The target is the von Hippel-Lindau disease tumour suppressor beta domain-containing protein from Nyssorhynchus, possibly just one domain of it.

Target sequence: MANSRAPLKSEQSEIRSFVKYINTTQRPVEVLWVDYSGRASHFKLLQPREFCLVNTYVTHPWRFRDRETGEQMHVRNQTVYMPEPWFTSFDSNGKLTRKEIRIHFPLRTLRENCLWRITELVPGEDGLRVLEIPRILVDELLDRRKNKLAARRS

Starting minibinder: SREEQRERFAEEMRERLRGPALAGYSARELRDLFDFIEDLADEQFPDEGESPPGAPRRPSAFAAASPALPGETIRERLERVLRAR

The predicted pose of the binder on its target:
């Protein structure tokens, strides 16, 4: 824990990283730069399948979220992307290229997609409570409904 | 720190260029190598893409003194510059 407890924030760096953030989802994804104070600030909005070219630094963390629901998106199964040095990305001809960084929903999307779909199909909390499924799943669905409504209002 | 980041970069480059090319360089020479490599980044990715508010950039000094040969990859150019020193 001690080595992993450094604050998540941008630090001054001399090593640059040239990346291409690609929204591979069907949702509007907000690209967030974690600034020098550790605050995630809006950098760019990517519509489905859009991309942006970003010139960043190895010590600059990036986050991604669904603009409308607030759900954290993943890169390589993690919520935080830490850029790699620019000189580590070569194509098959030995020529430098931007690192393509694909933004996805979390890997457990089948279970979570089903849960999310259920909250869409079942009206209200009472409908969720009468489902003949394990209580832990009912509680999870209720939490998801609450969070979904809160994200839409913000 | 900056020095730690430069040392990590040197180790990574040494591995990718099979180490022996960098053996024997002083700390000052490694710094010059790093500055050269970052100048190459400016050549390879000029004014494409957006940047967050970032660290100050150093003026480009080395890449103009050792321009690329026709068809030369950046790896080949770097190896040529290291041998010429």
């Amino acid at each position: 824990m001690a080595n992993s407890r450094a604050p998540l924030k941008s630090e001054q760096s001399e090593i640059r990283s040239f990346v291409k953030y690609i929204n591979t989802t069907q949702r509007p994804v907000e690209v967030l730069w974690v600034d020098y104070s550790g605050r995630a600030s809006h950098f760019k909005l990517l519509q489905p399948r859009e991309f942006c070219l970003v010139n960043t630094y190895v010590t600059h963390p990036w986050r991604f979220r669904d603009r409308e629901t607030g759900e954290q998106m993943h890169v390589r199964n993690q919520t935080v992307y830490m850029p790699e040095p620019w000189f580590t990305s070569f194509d098959s001809n030995g020529k430098l290229t931007r690192k393509e960084i694909r933004i996805h929903f979390p890997l457990r999307t089948l279970r979570e997609n089903c849960l999310w779909r259920i909250t869409e199909l079942v009206p209200g909390e009472d409908g969720l409570r009468v489902l003949e499924i394990p209580r832990i799943l009912v509680d999870e669905l209720l939490d998801r409904r609450k969070n979904k409504l809160a994200a839409r209002r913000s | 720190s900056r020095e730690e980041q430069r040392e990590r970069f040197a180790e990574e480059m040494r591995e990718r260029l099979r180490g022996p090319a960098l053996a024997g360089y002083s700390a000052r020479e490694l710094r010059d190598l790093f500055d050269f490599i970052e100048d190459l980044a400016d050549e390879q990715f000029p004014d494409e893409g957006e940047s967050p508010p970032g660290a100050p950039r150093r003026p480009s000094a080395f890449a103009a003194a050792s321009p690329a040969l026709p068809g030369e990859t950046i790896r080949e150019r770097l190896e040529r510059v290291l041998r010429a020193r």

Every structure and outcome here comes from computer prediction, with nothing measured at the bench.

The first variant, F to W at position 9 and E to R at position 38, shows essentially unchanged predicted binding. In the binder's first helix, W9 keeps contact with the target's I15 but trades F87 for V58. In the third helix, R38 gives up the glutamate's salt bridge to the target's R16 and its hydrogen bond to W86, which suggests those bonds may be dispensable. The starting design remains the incumbent.

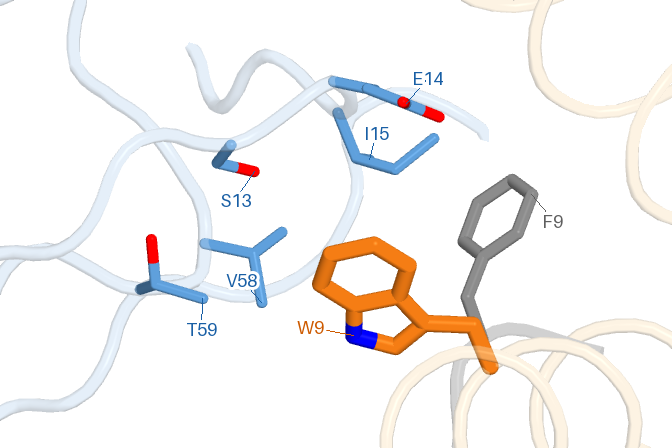
F to W at position 9 near the target's I15 and V58, with the old binder laid onto the new pose; close-ups show old side chains in gray, new ones in orange and target residues in blue. The close-ups each come from a single predicted structure, whose polar contacts are dashed; the description keeps to bonds found in a majority of the models.

With A to W at position 41 and P to M at position 53, the binder is predicted to hold the target less firmly. The small A41 sits against the target's F18 and W86, where tryptophan may not fit, while P53, in the binder's long loop, rests on the target's W33. The variant has no reliable placement, so either change could be responsible.

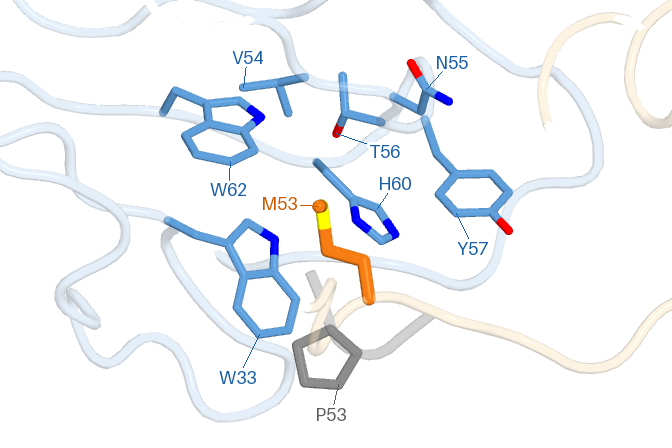
P to M at position 53, with the target's W33, Y57 and W62.

Bottom line on R to L at position 2 and E to P at position 12: improved predicted binding. R2 hydrogen-bonds to the target's Q12, whereas L2 lies against S13 and E14. Position 12 touches the target's F87 either way, and proline's nonpolar ring plausibly suits that aromatic neighbour. The first helix also gains contacts, from Q5 to the target's Q12 backbone, F9 to V58 and L17 to W86. Both changes enter the incumbent.

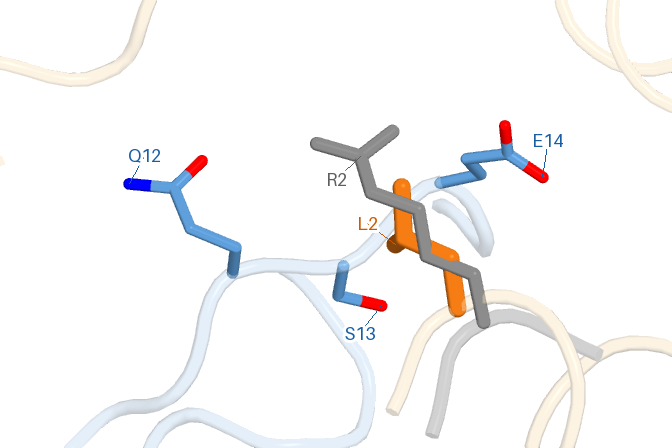
R to L at position 2, beside the target's Q12, S13 and E14.

Changing Q to T at position 5 and D to H at position 35 hurts predicted binding. Q5 hydrogen-bonds to the target's Q12 backbone and S13, which the shorter threonine may be unable to reach. The binder shifts, and its L2 and R6 lose interactions with S13 and E14. Removing D35's negative charge from beside the target's E14 looks sensible, but does not rescue the pair.

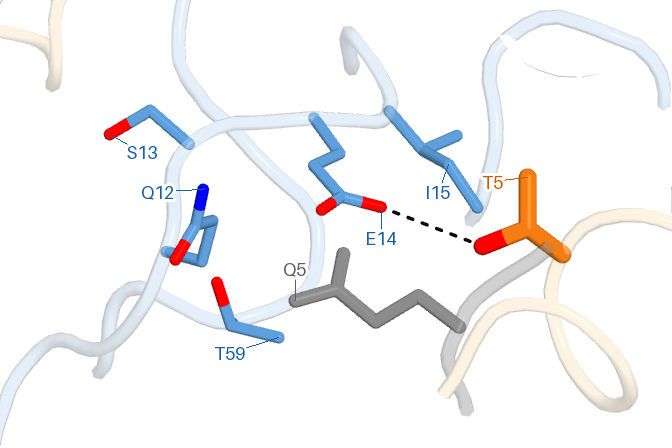
Q to T at position 5, with the target's Q12 through I15.

The variant with Q to R at position 44 and P to Q at position 52 should bind far less tightly than the incumbent. Q44 leans on the target's L96, and P52 nestles among W33, T56 and W62. Proline both stiffens a loop and fits well against aromatic rings, so its loss is a plausible cause, though the new complex is too uncertain to confirm that.

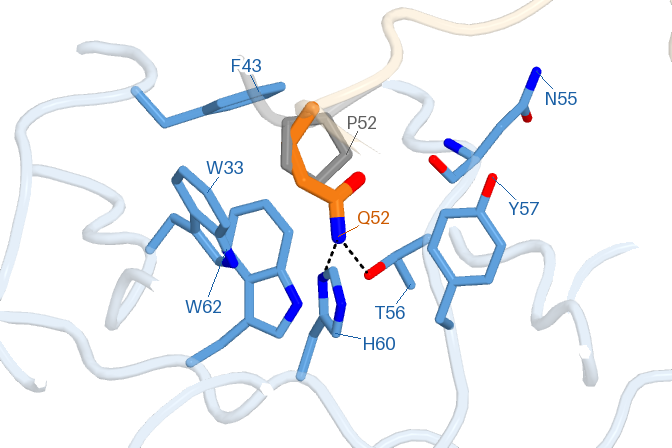
P to Q at position 52, among the target's W33, T56 and W62.

The next variant, L to M at position 17 and P to D at position 53, shows much poorer predicted binding. In the incumbent, L17 meets the target's W86 and F90, and P53 meets W33. Methionine stays hydrophobic, while aspartate offers a charge to a tryptophan ring and looks the harsher swap. No dependable structure emerges to test that reading.

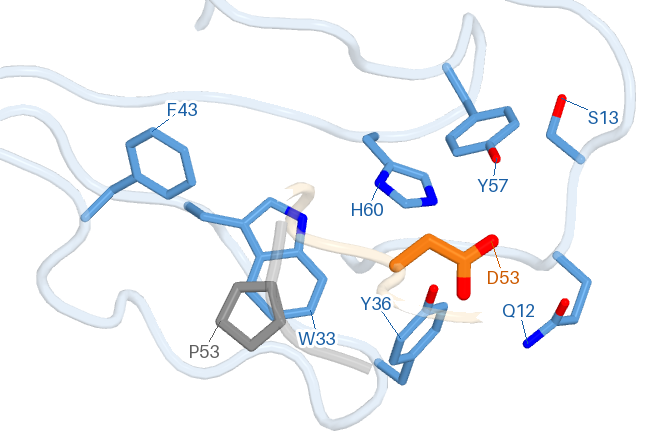
P to D at position 53 near the target's W33 and Y36, with the variant laid onto the earlier design's pose.

With Q to R at position 5 and S to A at position 51, the binder is expected to hold the target less firmly. R5 keeps none of glutamine's contacts, and A51 cannot make serine's hydrogen bond to the target's N55 backbone. As with threonine at position 5, the binder's L2 and R6 lose interactions too, hinting that this residue helps seat the start of the helix. A restored salt bridge from the binder's E38 to the target's R16 does not compensate.

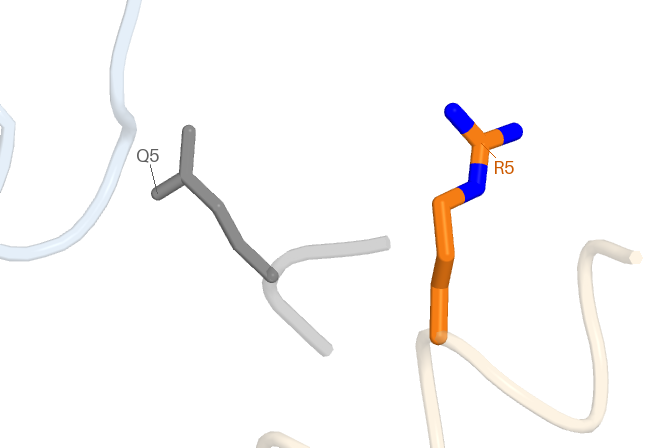
Q to R at position 5, with the old binder laid onto the new pose and no target residue near enough to draw.

Bottom line on E to W at position 48 and E to S at position 50: far poorer predicted binding. E48 only grazes the target, but E50 touches F43, forms a salt bridge with K44 and pairs its backbone with L53 and N55. The pair may disrupt this stretch of loop, although the variant cannot be placed well enough to show how.

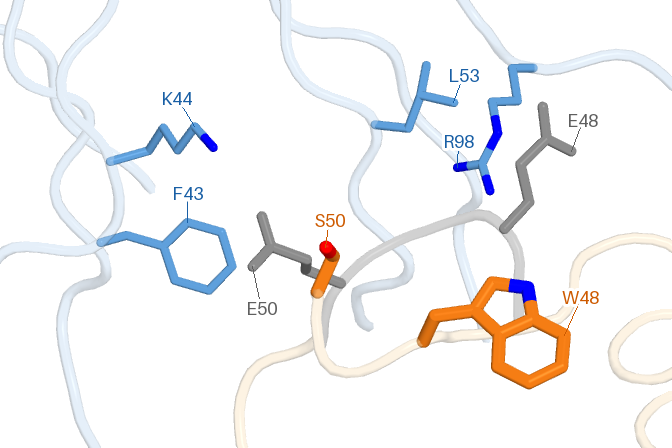
E to W at position 48 and E to S at position 50, with the target's F43, K44, L53 and R98.

Changing L to Q at position 2 and R to Q at position 6 sharply hurts predicted binding. Neither glutamine keeps a lasting contact, so L2's fit against the target's S13 and E14 disappears along with R6's salt bridge to E14. The binder's Q5 also lets go of Q12 and S13, suggesting that these neighbours on the helix depend on one another.

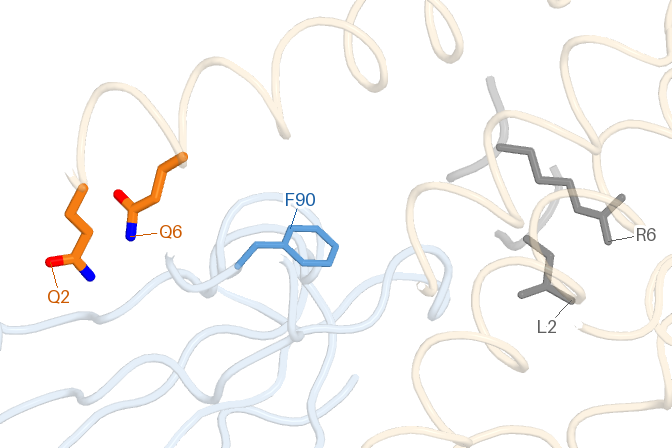
L to Q at position 2 and R to Q at position 6, with the old binder laid onto the new pose and the target's F90 drawn.

The variant with L to K at position 2 and D to E at position 39 should bind less tightly than the incumbent. Lysine might seem a natural partner for the target's E14, yet it only brushes that residue, and the binder's F9 and L17 lose contact with V58 and W86. Position 39 has no stable contact in either form, so the lost leucine is the likelier cause.

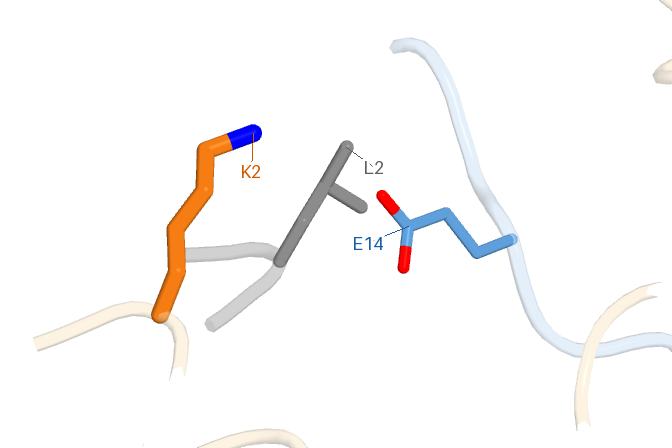
L to K at position 2 near the target's E14, with the old binder laid onto the new pose.

The variant with F to I at position 9 and R to S at position 75 shows poorer predicted binding. F9 spans the target's I15, V58, P85 and F87, while R75, in the fourth helix, lies along F90. Both smaller replacements lose their contacts, perhaps for lack of reach, and the binder's L2 and Q5 lose interactions as well.

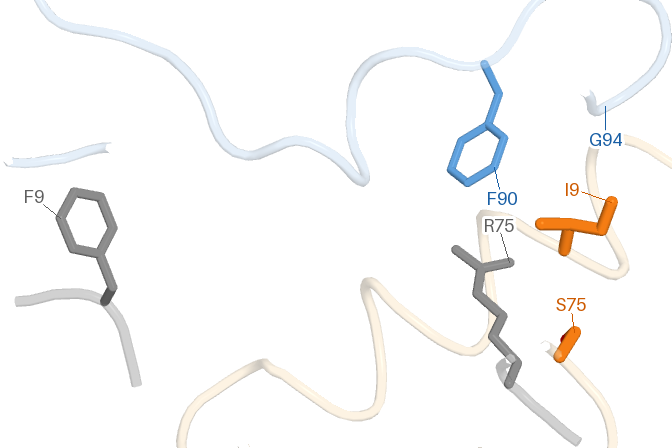
F to I at position 9 and R to S at position 75, with the old binder laid onto the new pose and the target's F90 and G94 drawn.

With E to F at position 38 and S to R at position 51, the binder is predicted to hold the target more firmly. F38 gives up glutamate's hydrogen bonds but spreads across the target's E14, I15, R16 and W86. Covering that surface with a ring, while removing an acid from beside E14, may be the advantage. R51 loses serine's hydrogen bond and only skims the target's F43 and N55, while the binder's P56 gains a backbone hydrogen bond to Y57. The incumbent takes both changes.

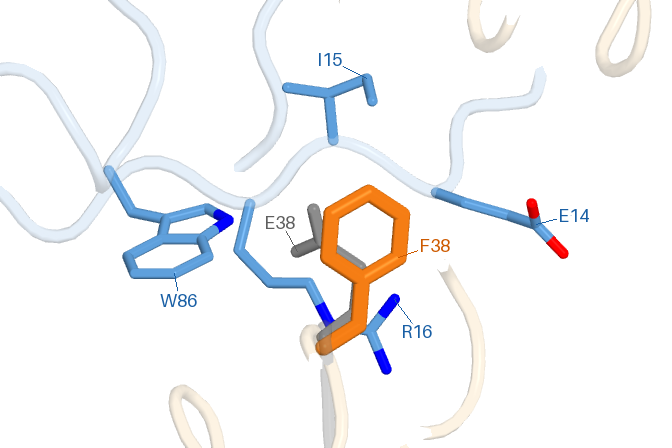
E to F at position 38, with the target's E14, I15, R16 and W86.

Bottom line on R to G at position 16 and Q to F at position 44: poorer predicted binding. The binder's R16 lies against the target's F87 and T88, surface that glycine cannot cover, and glycine may also loosen the helix. The binder's P12 loses F87 too. F44 simply meets the target's L96, as glutamine does.

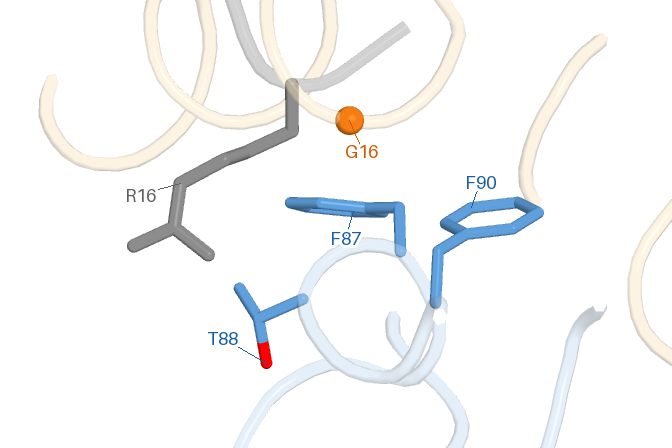
R to G at binder position 16, with the target's F87, T88 and F90.

Changing E to D at position 7 and E to N at position 50 helps predicted binding. Position 7 has no persistent contact before or after. N50 drops the salt bridge to the target's K44 and the contact with F43, but still hydrogen-bonds to the backbones of L53 and N55. Elsewhere, the binder's Q5, R6 and P52 gain contact with I15, E14 and H60 respectively. The gain has no obvious single source, but the salt bridge appears unnecessary. Both changes carry forward.

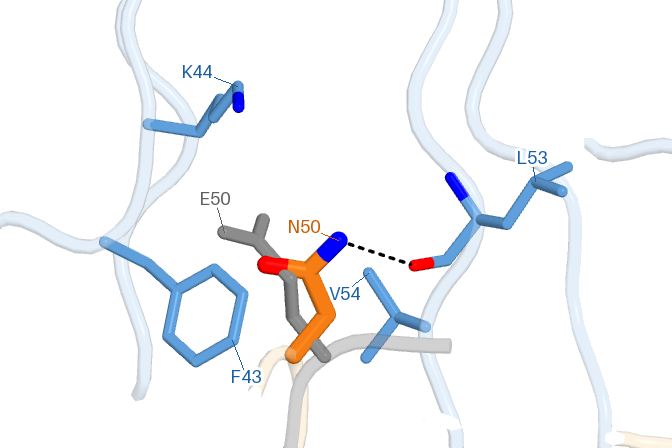
E to N at position 50, with the target's F43, K44, L53 and V54.

The variant with F to Y at position 9 and M to F at position 13 should bind far less tightly than the incumbent. Both new rings add contacts, Y9 with the target's V58 and F13 with W86. Meanwhile the binder's Q5, R6 and L17 lose touch with I15, E14 and W86. Crowding is possible, but the contacts do not explain so large a drop.

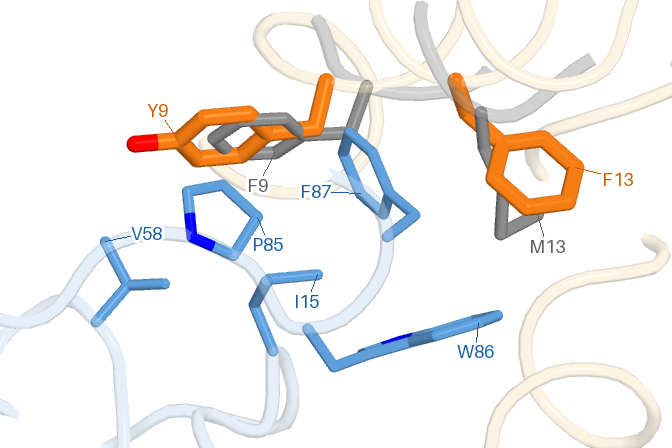
F to Y at position 9 and M to F at position 13, with the target's I15, V58, P85, W86 and F87.

The variant with Q to E at position 5 and I to F at position 74 shows better predicted binding. Unlike threonine and arginine, glutamate has nearly glutamine's shape, and it keeps the hydrogen bonds to the target's S13 and E14 backbone, despite the like charge of E14. F74 retains the target's W86 and L96 but loses F90. A ring may fill that hydrophobic space better, though the contacts show no clear gain. This becomes the incumbent.

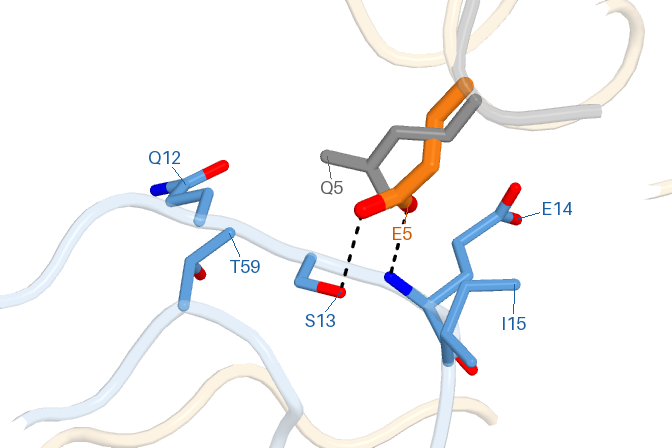
Q to E at position 5, with the target's Q12 through I15.

With N to D at position 50 and A to S at position 55, the binder is expected to hold the target less firmly. D50 restores the salt bridge to the target's K44 and the contact with F43, and the binder's S55 settles against Y57. However, the binder's Q44 loses its hydrogen bond to the L96 backbone, and D47 leaves the target's N55. Again, a bridge to K44 is no guarantee of a better design.

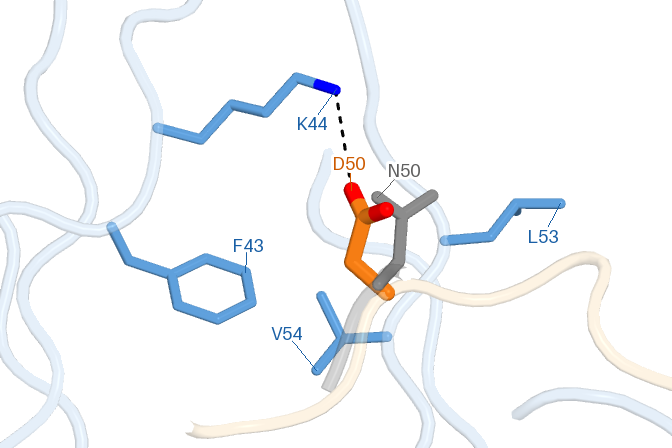
N to D at position 50, with the target's F43, K44, L53 and V54.

Bottom line on F to L at position 45 and P to L at position 53: much poorer predicted binding. L45 still reaches the target's F18, L96 and R98 but loses T97, and L53 still touches W33. Farther away, the binder's L17 comes off W86 and F90. So much local contact survives that the size of the loss is hard to explain, though phenylalanine's breadth or proline's rigidity may matter.

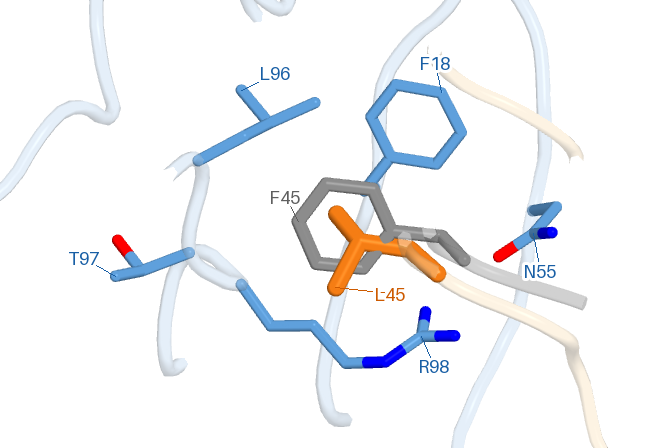
F to L at position 45, with the target's F18, N55, L96, T97 and R98.

The best design overall is therefore the one completed by Q to E at position 5 and I to F at position 74. It also carries L2, D7, P12, F38, N50 and R51, and is predicted to bind far better than the start, with a confidently modelled interface.

Final sequence: SLEEERDRFAEPMRERLRGPALAGYSARELRDLFDFIFDLADEQFPDEGNRPPGAPRRPSAFAAASPALPGETFRERLERVLRAR

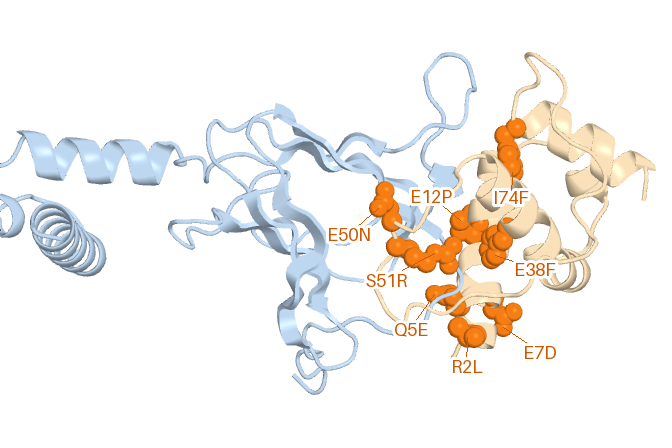
The whole final complex, with the target in pale blue, the binder in pale orange and side chains that differ from the start as orange spheres.

Because the changes come in pairs, preferences at single positions remain inferences. The predictions favor broad, largely hydrophobic cover for the target's W86, F87 and F90, supplied by the binder's F9, P12, M13, L17, I37, F38 and F74, with long side chains at 16 and 75 and a small one at 41. Along the target's S13 to I15, they favor leucine at binder position 2, glutamine or glutamate at 5, and arginine at 6 to pair with E14.

In the binder's loop, they favor F45 against the target's F18 and L96 to R98, a neutral asparagine at 50 bonding to the backbones of L53 and N55, and prolines at 52 and 53 against W33. They argue against replacing those prolines, putting polar residues at position 2, shrinking positions 9, 16, 45 or 75, and adding bulk at 13 or 41. An extra salt bridge or contact is not worth chasing if the rest of the interface loosens in exchange.